Student: What surface does this nanobody cover on its target, large ribosomal subunit protein uL29 from Gammaproteobacteria?
Target: MNISELREKSEVELQQELQAQLLKSLKLRFSAANQELKQMHLLKQVRRLIARVKTVLVEKRNAKS
Starting nanobody: QVQLQESGGGLVQAGGSLRLSCAASGSISDFLITGWYRQAPGKQRELVAAIISSVMTVYANSVKGRFTISRDNAANTVYLQMNSLKPEDTAVYYCNVDTFTDDGEIEDYWGQGTQVTVSS

The predicted pose of the binder on its target:
């Protein structure tokens, strides 16, 4: 999901996406021991998405002020 | 840099209770995920309980109904209340957090661990 798609979402939808991605990142860390390289790549992708969601949430809050 | 220090471990008989504490050196309110993991000798580290965005809790099936995770933002401390302990709960328990760095990246931090031993 790219940043343009995230900007189209509401704050509520973005908070829901953030929580879903944090849960996914937790599950990936839990499962990493047997397929470490693939799971580390997936974890990095999820962490980048979390950072993008946070960026858009900050933008929406600043635009309201 | 976040530093984590676990305490509250020890030896307890089956059926007993312990409360683990994890004191953080930074502001815990900024943590994205706060959790407890455990590792028994010869086994892989496994999730025990976590708090996601201070809203959602997750528990391993083996501990549901017996363990409760909580956090106290004013004390910068995360707790794991462990009730109805079983010998299978014997492990080193680790505190872990995910948070944003100043550069906007996500890093995870681990404590050194506290031993919990449950005798039959």
């Amino acid at each position: 999901m790219n940043i343009s798609e995230l900007r189209e979402k509401s704050e509520v939808e973005l908070q829901q996406e953030l929580q879903a991605q944090l849960l996914k990142s937790l599950k990936l860390r839990f499962s990493a021991a047997n397929q470490e390289l693939k799971q580390m790549h997936l974890l990095k992708q999820v962490r980048r998405l979390i950072a993008r969601v946070k960026t858009v949430l900050v933008e929406k809050r600043n635009a309201k002020s | 840099q976040v530093q984590l220090q676990e305490s509250g471990g020890g030896l307890v008989q089956a059926g007993g209770s312990l409360r683990l504490s994890c004191a953080a050196s930074g502001s815990i309110s900024d943590f994205l995920i706060t959790g407890w993991y455990r590792q028994a000798p010869g086994k892989q580290r496994e999730l025990v309980a976590a708090i996601i965005s201070s809203v959602m809790t997750v528990y391993a099936n083996s501990v549901k109904g017996r363990f409760t995770i909580s956090r106290d933002n004013a004390a910068n401390t995360v707790y794991l209340q462990m009730n109805s302990l079983k010998p299978e709960d014997t492990a080193v328990y680790y505190c872990n957090v995910d948070t944003f760095t100043d550069d906007g990246e996500i890093e995870d931090y681990w404590g050194q661990g506290t031993q919990v031993t449950v005798s039959s």

Tutor: A mostly helical one, with a hydrophobic stretch at Leu22, Leu23, Leu26 and Phe30, and positive charges at Arg29, Arg47 and Lys54. Numbering is sequential along each chain, with no antibody scheme. All structures here, and all verdicts on binding, are computed rather than measured. Each variant is made from the best design so far, the parent, and compared with it.

Student: What about isoleucine in place of the binder's Val58, a CDR2 residue that grazes target Leu23?

Tutor: The mutation is predicted to be tolerated, with no real gain, so the parent stays. Isoleucine rests against target Leu26, apparently trading one modest hydrophobic contact for another.

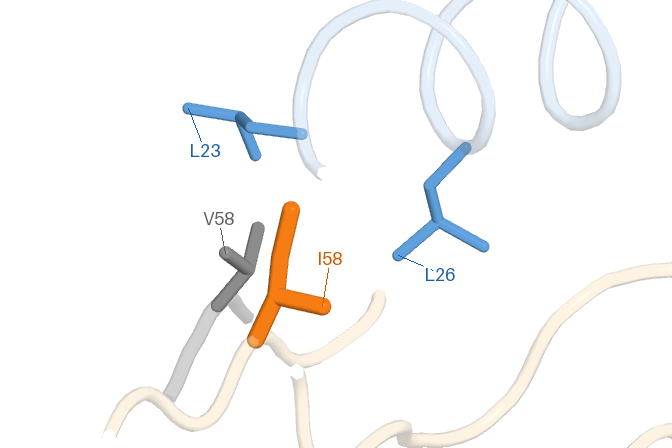
Isoleucine in place of binder Val58, near target Leu23 and Leu26, with the old side chain gray, the new one orange and target residues blue. Dashes in these pictures mark polar contacts in a single prediction; the text goes by what most predictions agree on, which may be fewer bonds.

Student: And tyrosine in place of Gly104 in CDR3? The glycine only brushes target Ala51.

Tutor: Predicted binding is improved, and this variant becomes the parent. Tyrosine lies against the target's Thr55 and Val58, so its ring probably covers helical surface that glycine leaves bare.

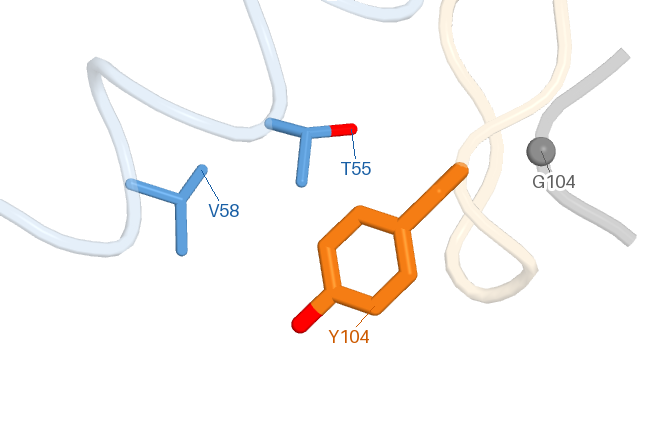
Tyrosine in place of Gly104, with target Thr55 and Val58.

Student: Suppose we put glycine in place of Asp30 and Ile33, lysine in place of Phe100 and serine in place of Ile106.

Tutor: On the target, Asp30 pairs with Lys54, Ile33 meets Leu22 and Leu26, Phe100 covers Ala51 and Lys54, and Ile106 touches Arg47, Ile50 and Ala51. The combination is predicted to be severely damaging, with no reliable pose. It strips away both a salt bridge and hydrophobic bulk, so no single mutation can be blamed.

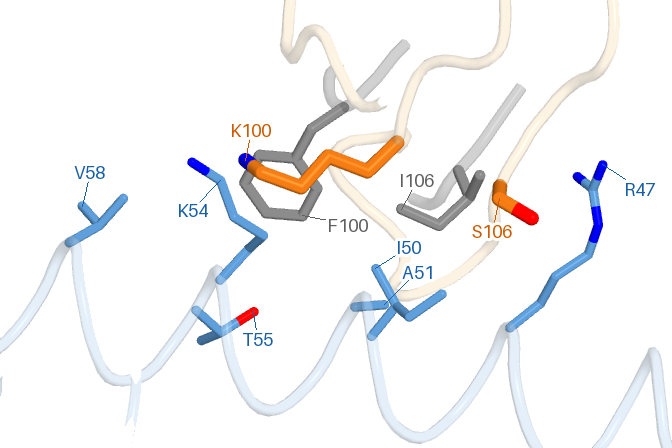
Lysine in place of Phe100 and serine in place of Ile106, overlaid on the parent's pose near target Arg47, Ala51 and Lys54.

Student: How about aspartate in place of Thr99, which has no steady partner, and glycine in place of Tyr104, which covers target Thr55 and Val58?

Tutor: This variant is less likely to bind, by the model, and its placement is uncertain. It undoes the earlier tyrosine gain, which plausibly explains the decline, though the aspartate may contribute.

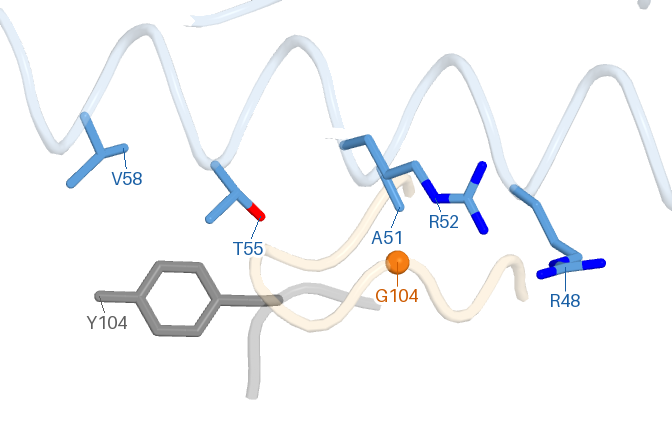
Glycine in place of Tyr104, overlaid on the parent's pose near target Thr55 and Val58.

Student: What does methionine in place of Asp30 do alone? That CDR1 aspartate forms a salt bridge with target Lys54.

Tutor: It is expected to reduce affinity sharply, and no dependable pose emerges. Methionine is uncharged, which suggests that pairing an acid with this lysine matters a good deal.

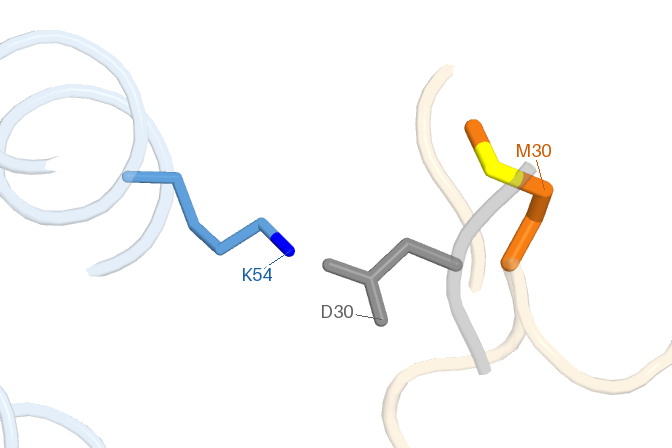
Methionine in place of Asp30, with target Lys54.

Student: Now consider isoleucine in place of Ser53, aspartate in place of Asn96, serine in place of Phe100 and leucine in place of Tyr104.

Tutor: In the parent, Ser53 skims target Leu22 and Asn96 hydrogen-bonds to target Arg29, while the two rings cover the target's Ala51, Lys54, Thr55 and Val58. Predicted binding is reduced. Ile53 gains the target's Leu18, Gln19 and Leu22, and Asp96 forms a salt bridge with Arg29. But Ser100 keeps only Lys54, and Leu104 hardly reaches Ala51 and Thr55. Losing the rings may outweigh the gains.

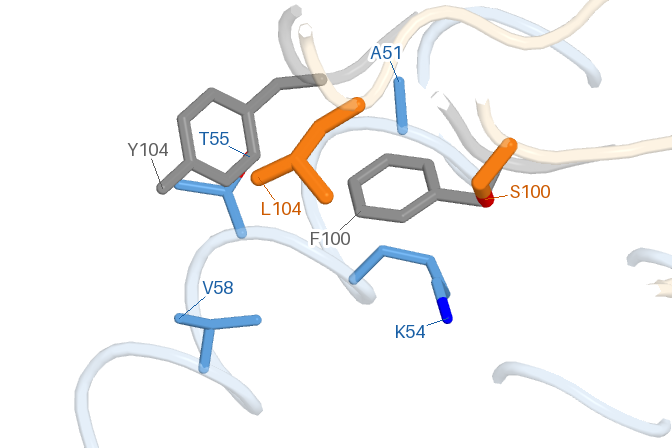
Serine in place of Phe100 and leucine in place of Tyr104, with target Ala51, Lys54, Thr55 and Val58.

Student: What of aspartate in place of both Ala50 and Asn96, glycine in place of Asp98 and glutamate in place of Asp108?

Tutor: The binder's Ala50 sits against target Leu26. Asn96 and Asp98 engage target Arg29, and Asp98 and Asp108 pair with target Arg47. The set is predicted to be very harmful, leaving the pose unresolved. Possible causes include a charge pressed against leucine and the removal of the acid between the arginines.

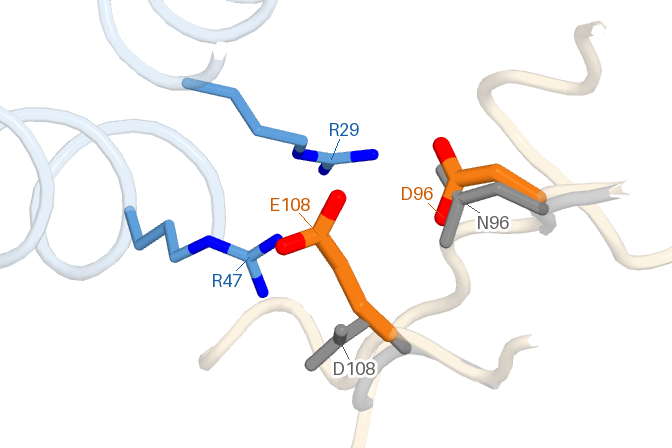
Glutamate in place of Asp108 and aspartate in place of Asn96, overlaid on the parent's pose near target Arg29 and Arg47.

Student: And asparagine in place of Leu32, which leans on target Leu22 and Lys54 from CDR1?

Tutor: The model makes this variant less likely to bind and cannot place it firmly. Asparagine is similar in size but polar, so it presumably suits a leucine and the hydrocarbon stem of a lysine less well.

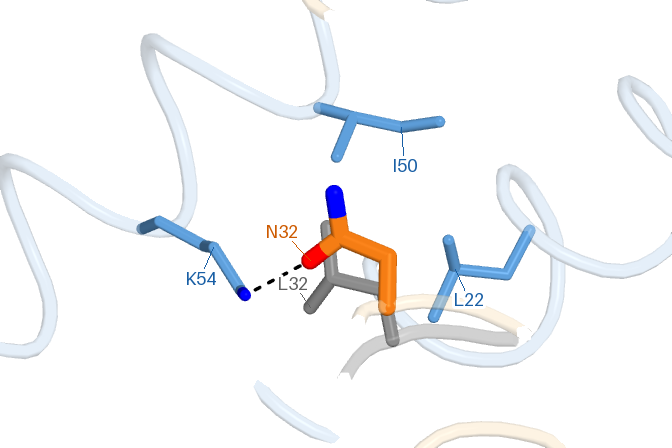
Asparagine in place of Leu32, with target Leu22, Ile50 and Lys54.

Student: Within CDR3, what about arginine in place of Asp98, leucine in place of Phe100, glycine in place of Tyr104 and serine in place of Asp108?

Tutor: Those acids pair with the target's arginines, and the rings lie along its helix from Ala51 to Val58. Predicted binding is greatly reduced, with no trustworthy pose. Charge repulsion and lost packing are both plausible, and this variant cannot separate them.

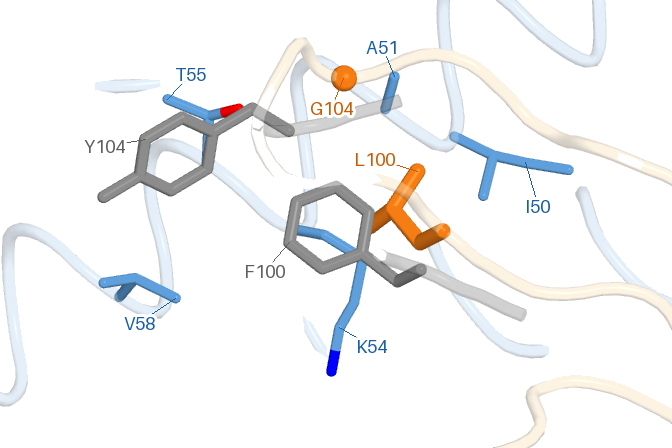
Leucine in place of Phe100 and glycine in place of Tyr104, overlaid on the parent's pose near target Ala51, Lys54, Thr55 and Val58.

Student: Take phenylalanine in place of Leu32, valine in place of Ile33, histidine in place of Ala50 and tyrosine in place of Ile106.

Tutor: The first three share the target's Leu22 and Leu26, with Leu32 also on Lys54, and Ile106 meets its Arg47, Ile50 and Ala51. These mutations are expected to reduce affinity heavily, and the complex has no settled arrangement. Three side chains grow into rings, so crowding is a reasonable guess.

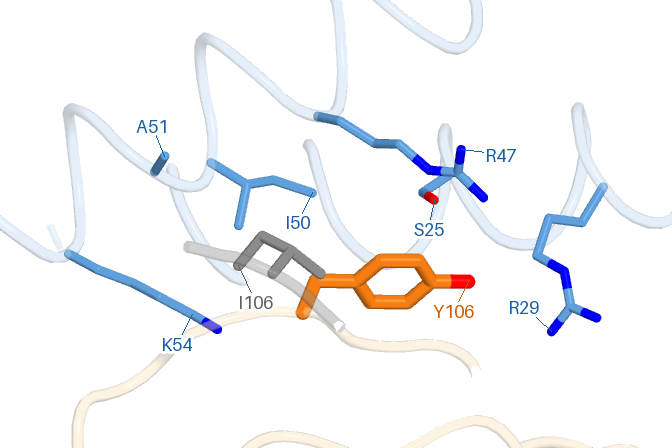
Tyrosine in place of Ile106, with target Arg47, Ile50 and Ala51.

Student: What happens with leucine in place of Ser54, which has no lasting contact, and lysine in place of Asp98, the partner of target Arg29 and Arg47?

Tutor: The pair is predicted to be highly damaging and yields no convincing pose. A positive charge facing the arginines is the likelier cause, although the leucine is not tested separately.

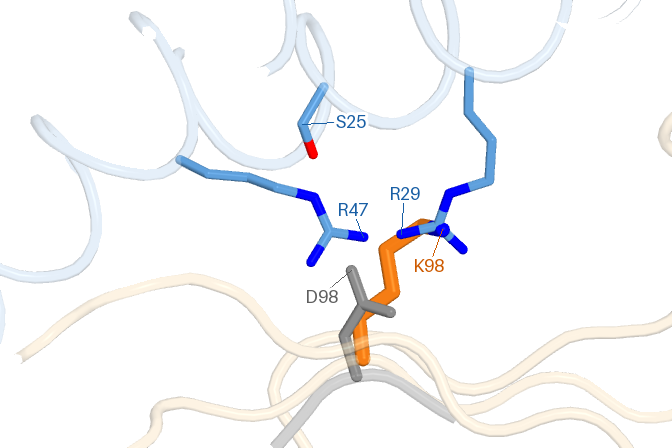
Lysine in place of Asp98, overlaid on the parent's pose near target Arg29 and Arg47.

Student: And leucine in place of Phe100 by itself? The ring rests on target Ala51 and Lys54.

Tutor: That is predicted to be harmful. Leucine touches the same residues, yet the binder's Asp30 loses its salt bridge to Lys54. Perhaps the ring helps hold the lysine where the acid can reach it.

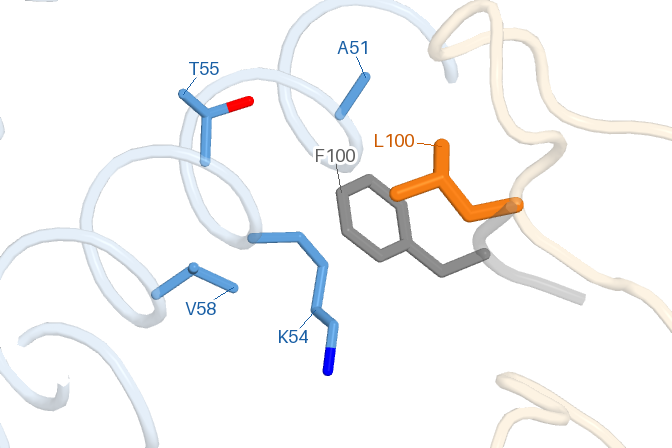
Leucine in place of Phe100, with target Ala51 and Lys54.

Student: In CDR2, what about tyrosine in place of Ile52 and lysine in place of Met56? Ile52 touches target Leu22, Leu23 and Leu26, and Met56 touches Leu23.

Tutor: Together they are predicted to be advantageous, giving a new parent. Tyr52 covers the same leucines, Lys56 grazes target Gln19, and the binder's Val58 gains target Phe30. Meanwhile, binder Leu32, Leu47 and Asn96 lose their respective links to target Leu22, Leu26 and Arg29. The broader ring may fit the leucines better, but the contacts don't clearly explain the gain or assign the credit.

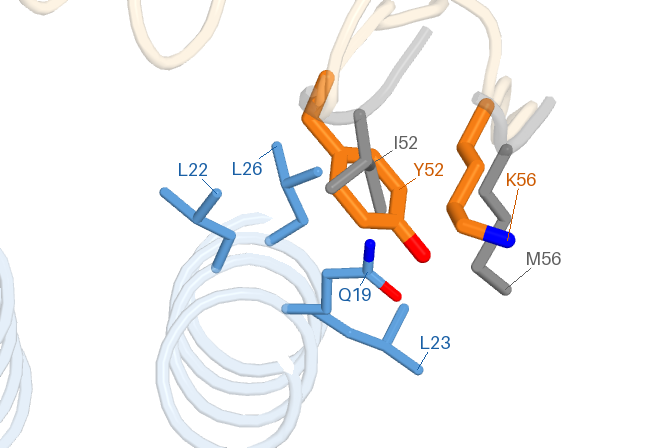
Tyrosine in place of Ile52 and lysine in place of Met56, with target Gln19, Leu22, Leu23 and Leu26.

Student: Suppose we use tryptophan in place of Asp30 and Phe100, leucine in place of Tyr52 and glutamine in place of Tyr104.

Tutor: Asp30 and Phe100 flank target Lys54, Tyr52 covers the leucine patch, and Tyr104 covers target Thr55 and Val58. The variant is far less likely to bind, by the model, and its position is unclear. Losing the acid could suffice, as the methionine variant suggests, but the other mutations may add to it.

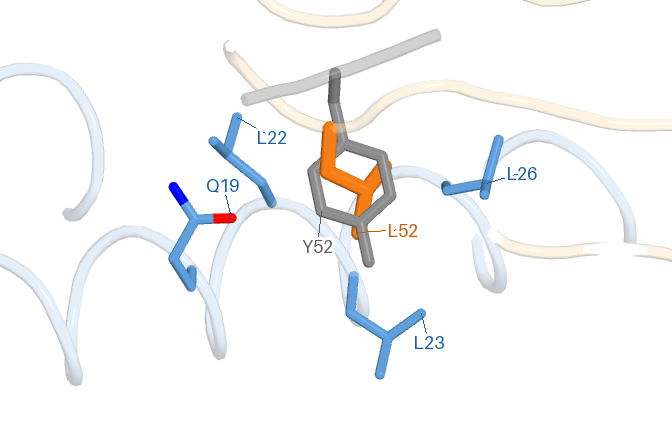
Leucine in place of Tyr52, with target Gln19, Leu22, Leu23 and Leu26.

Student: What about leucine in place of Phe100, which meets target Ala51 and Lys54, with valine in place of Tyr104, which meets target Thr55 and Val58?

Tutor: Predicted binding is much reduced. Leu100 keeps only Ala51, and Val104 just skims Ala51 and Thr55. Binder Asn96 regains its hydrogen bond to target Arg29, but Asp30 again loses Lys54. The smaller side chains seem unable to span this helix.

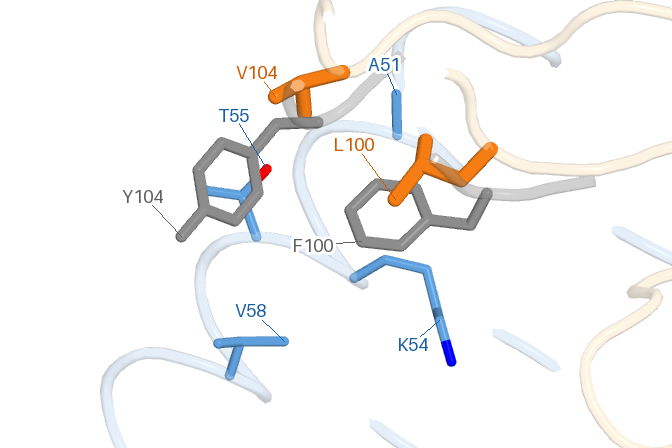
Leucine in place of Phe100 and valine in place of Tyr104, with target Ala51, Lys54, Thr55 and Val58.

Student: How about phenylalanine in place of Ser29, asparagine in place of Ser53, alanine in place of Asn96 and glutamate in place of Asp98?

Tutor: Ser29 has no steady partner, and Ser53 brushes target Gln19 and Leu22. Asn96 grazes target Arg29, the only arginine Asp98 pairs with in this parent. The set is expected to enhance affinity and becomes the parent. Glu98 bridges Arg29 and Arg47, Asn53 hydrogen-bonds to Gln19, and binder Lys56 settles against Gln19 too. Phe29 and Ala96 make no stable contact. Glutamate's longer reach and the new hydrogen bond may both help, though neither is isolated.

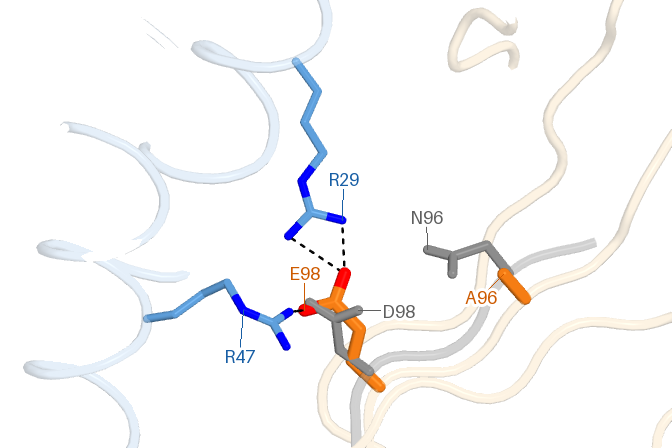
Glutamate in place of Asp98 and alanine in place of Asn96, with target Arg29 and Arg47.

Student: And glutamate in place of Asp30 with phenylalanine in place of Leu32? Both old residues contact target Lys54.

Tutor: This is predicted to be strongly damaging. Glu30 keeps the salt bridge, Phe32 lies on target Leu22 and Ile50, and binder Phe100 also gains Ile50. However, binder Phe100, Tyr104 and Lys56 lose target Ala51, Thr55 and Gln19, respectively. The bulkier pair may push the other loops out of position.

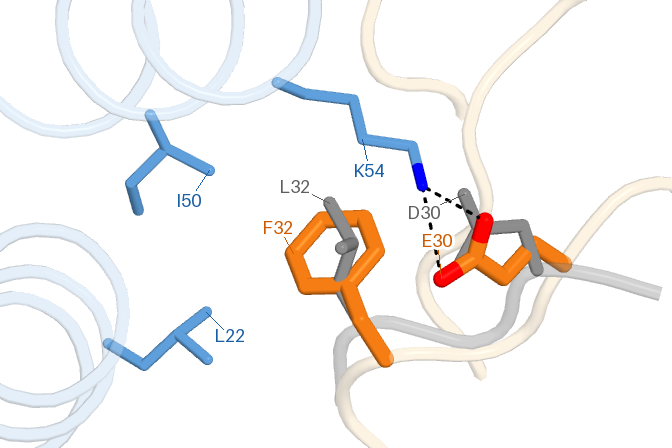
Phenylalanine in place of Leu32 and glutamate in place of Asp30, with target Leu22, Ile50 and Lys54.

Student: What if those same two mutations come with tryptophan in place of Tyr59 and Phe100?

Tutor: Besides the CDR1 contacts with target Lys54, this involves Tyr59, which skims target Phe30, and Phe100, now on target Ala51, Lys54 and Thr55. Expected affinity falls steeply, and no credible pose appears. The CDR1 pair fares badly already, so little can be inferred about the tryptophans.

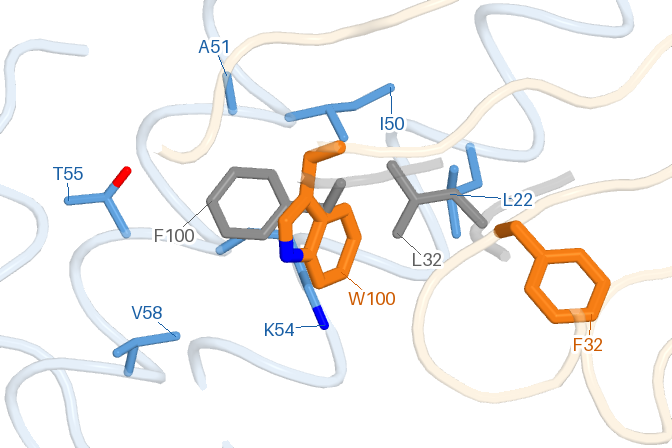
Tryptophan in place of Phe100 and phenylalanine in place of Leu32, overlaid on the parent's pose near target Leu22, Ala51 and Lys54.

Student: Consider valine in place of Leu32 and Ile106, phenylalanine in place of Tyr52 and isoleucine in place of Val58.

Tutor: On the target, Leu32 touches Lys54, Ile106 meets Arg47, Ile50 and Ala51, and Tyr52 covers the leucines. The binder's Val58 contacts target Leu26 and Phe30. Though conservative, the mutations are predicted to be very harmful, with no firm pose. Isoleucine at 58 is tolerated in the starting design, so the shortened side chains or missing hydroxyl may matter more, but the cause is unresolved.

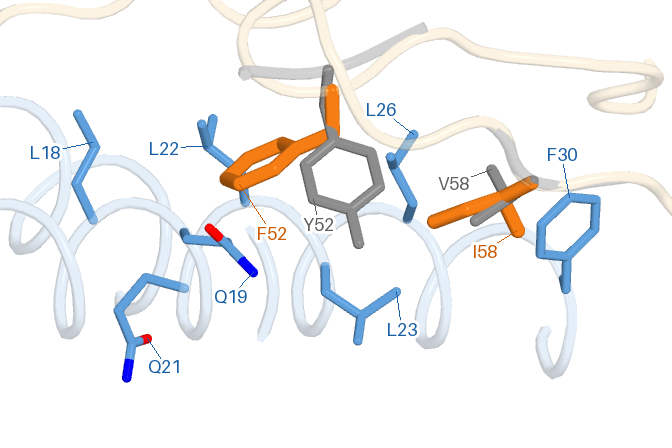
Phenylalanine in place of Tyr52 and isoleucine in place of Val58, overlaid on the parent's pose near target Leu22, Leu23, Leu26 and Phe30.

Student: Which design comes out best overall?

Tutor: The current parent, which carries forward Phe29, Tyr52, Asn53, Lys56, Ala96, Glu98 and Tyr104. Its predicted binding is greatly improved over the start, although the modelled interface is only moderately certain.
Its sequence: QVQLQESGGGLVQAGGSLRLSCAASGSIFDFLITGWYRQAPGKQRELVAAIYNSVKTVYANSVKGRFTISRDNAANTVYLQMNSLKPEDTAVYYCAVETFTDDYEIEDYWGQGTQVTVSS

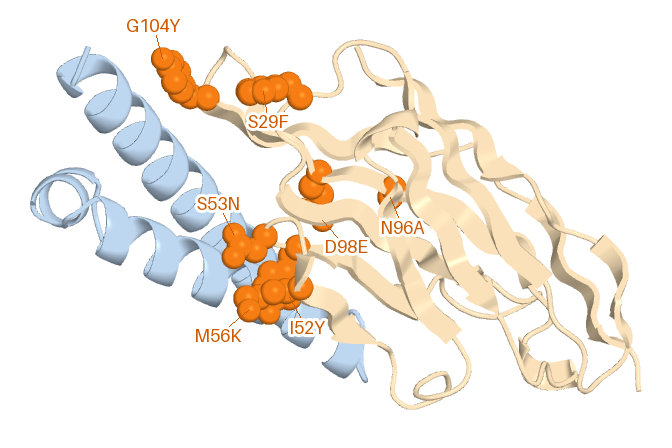
The whole final complex, with the target pale blue, the binder pale orange and side chains that differ from the start as orange spheres.

Student: So what does this target want from a binder?

Tutor: The predictions favor acids facing its positive charges: Asp30 at target Lys54, Glu98 between target Arg29 and Arg47, and Asp108 at Arg47. They favor aromatic rings at binder positions 100 and 104, along the target helix from Ala51 to Val58, with mid-sized hydrophobic Leu32 and Ile106 nearby.

In the best design, the binder's Ile33, Leu47, Ala50, Tyr52 and Val58 cover the target's leucines and Phe30, while Asn53 offers a polar partner to target Gln19. Evidence for these is less direct, coming mostly from contacts and combined mutations.

The predictions argue against removing the acid at binder position 30, placing a positive charge at 98, shrinking the rings at 100 and 104, or making position 32 polar. Enlarging positions 30 and 32 together is also disfavored, even with the salt bridge intact.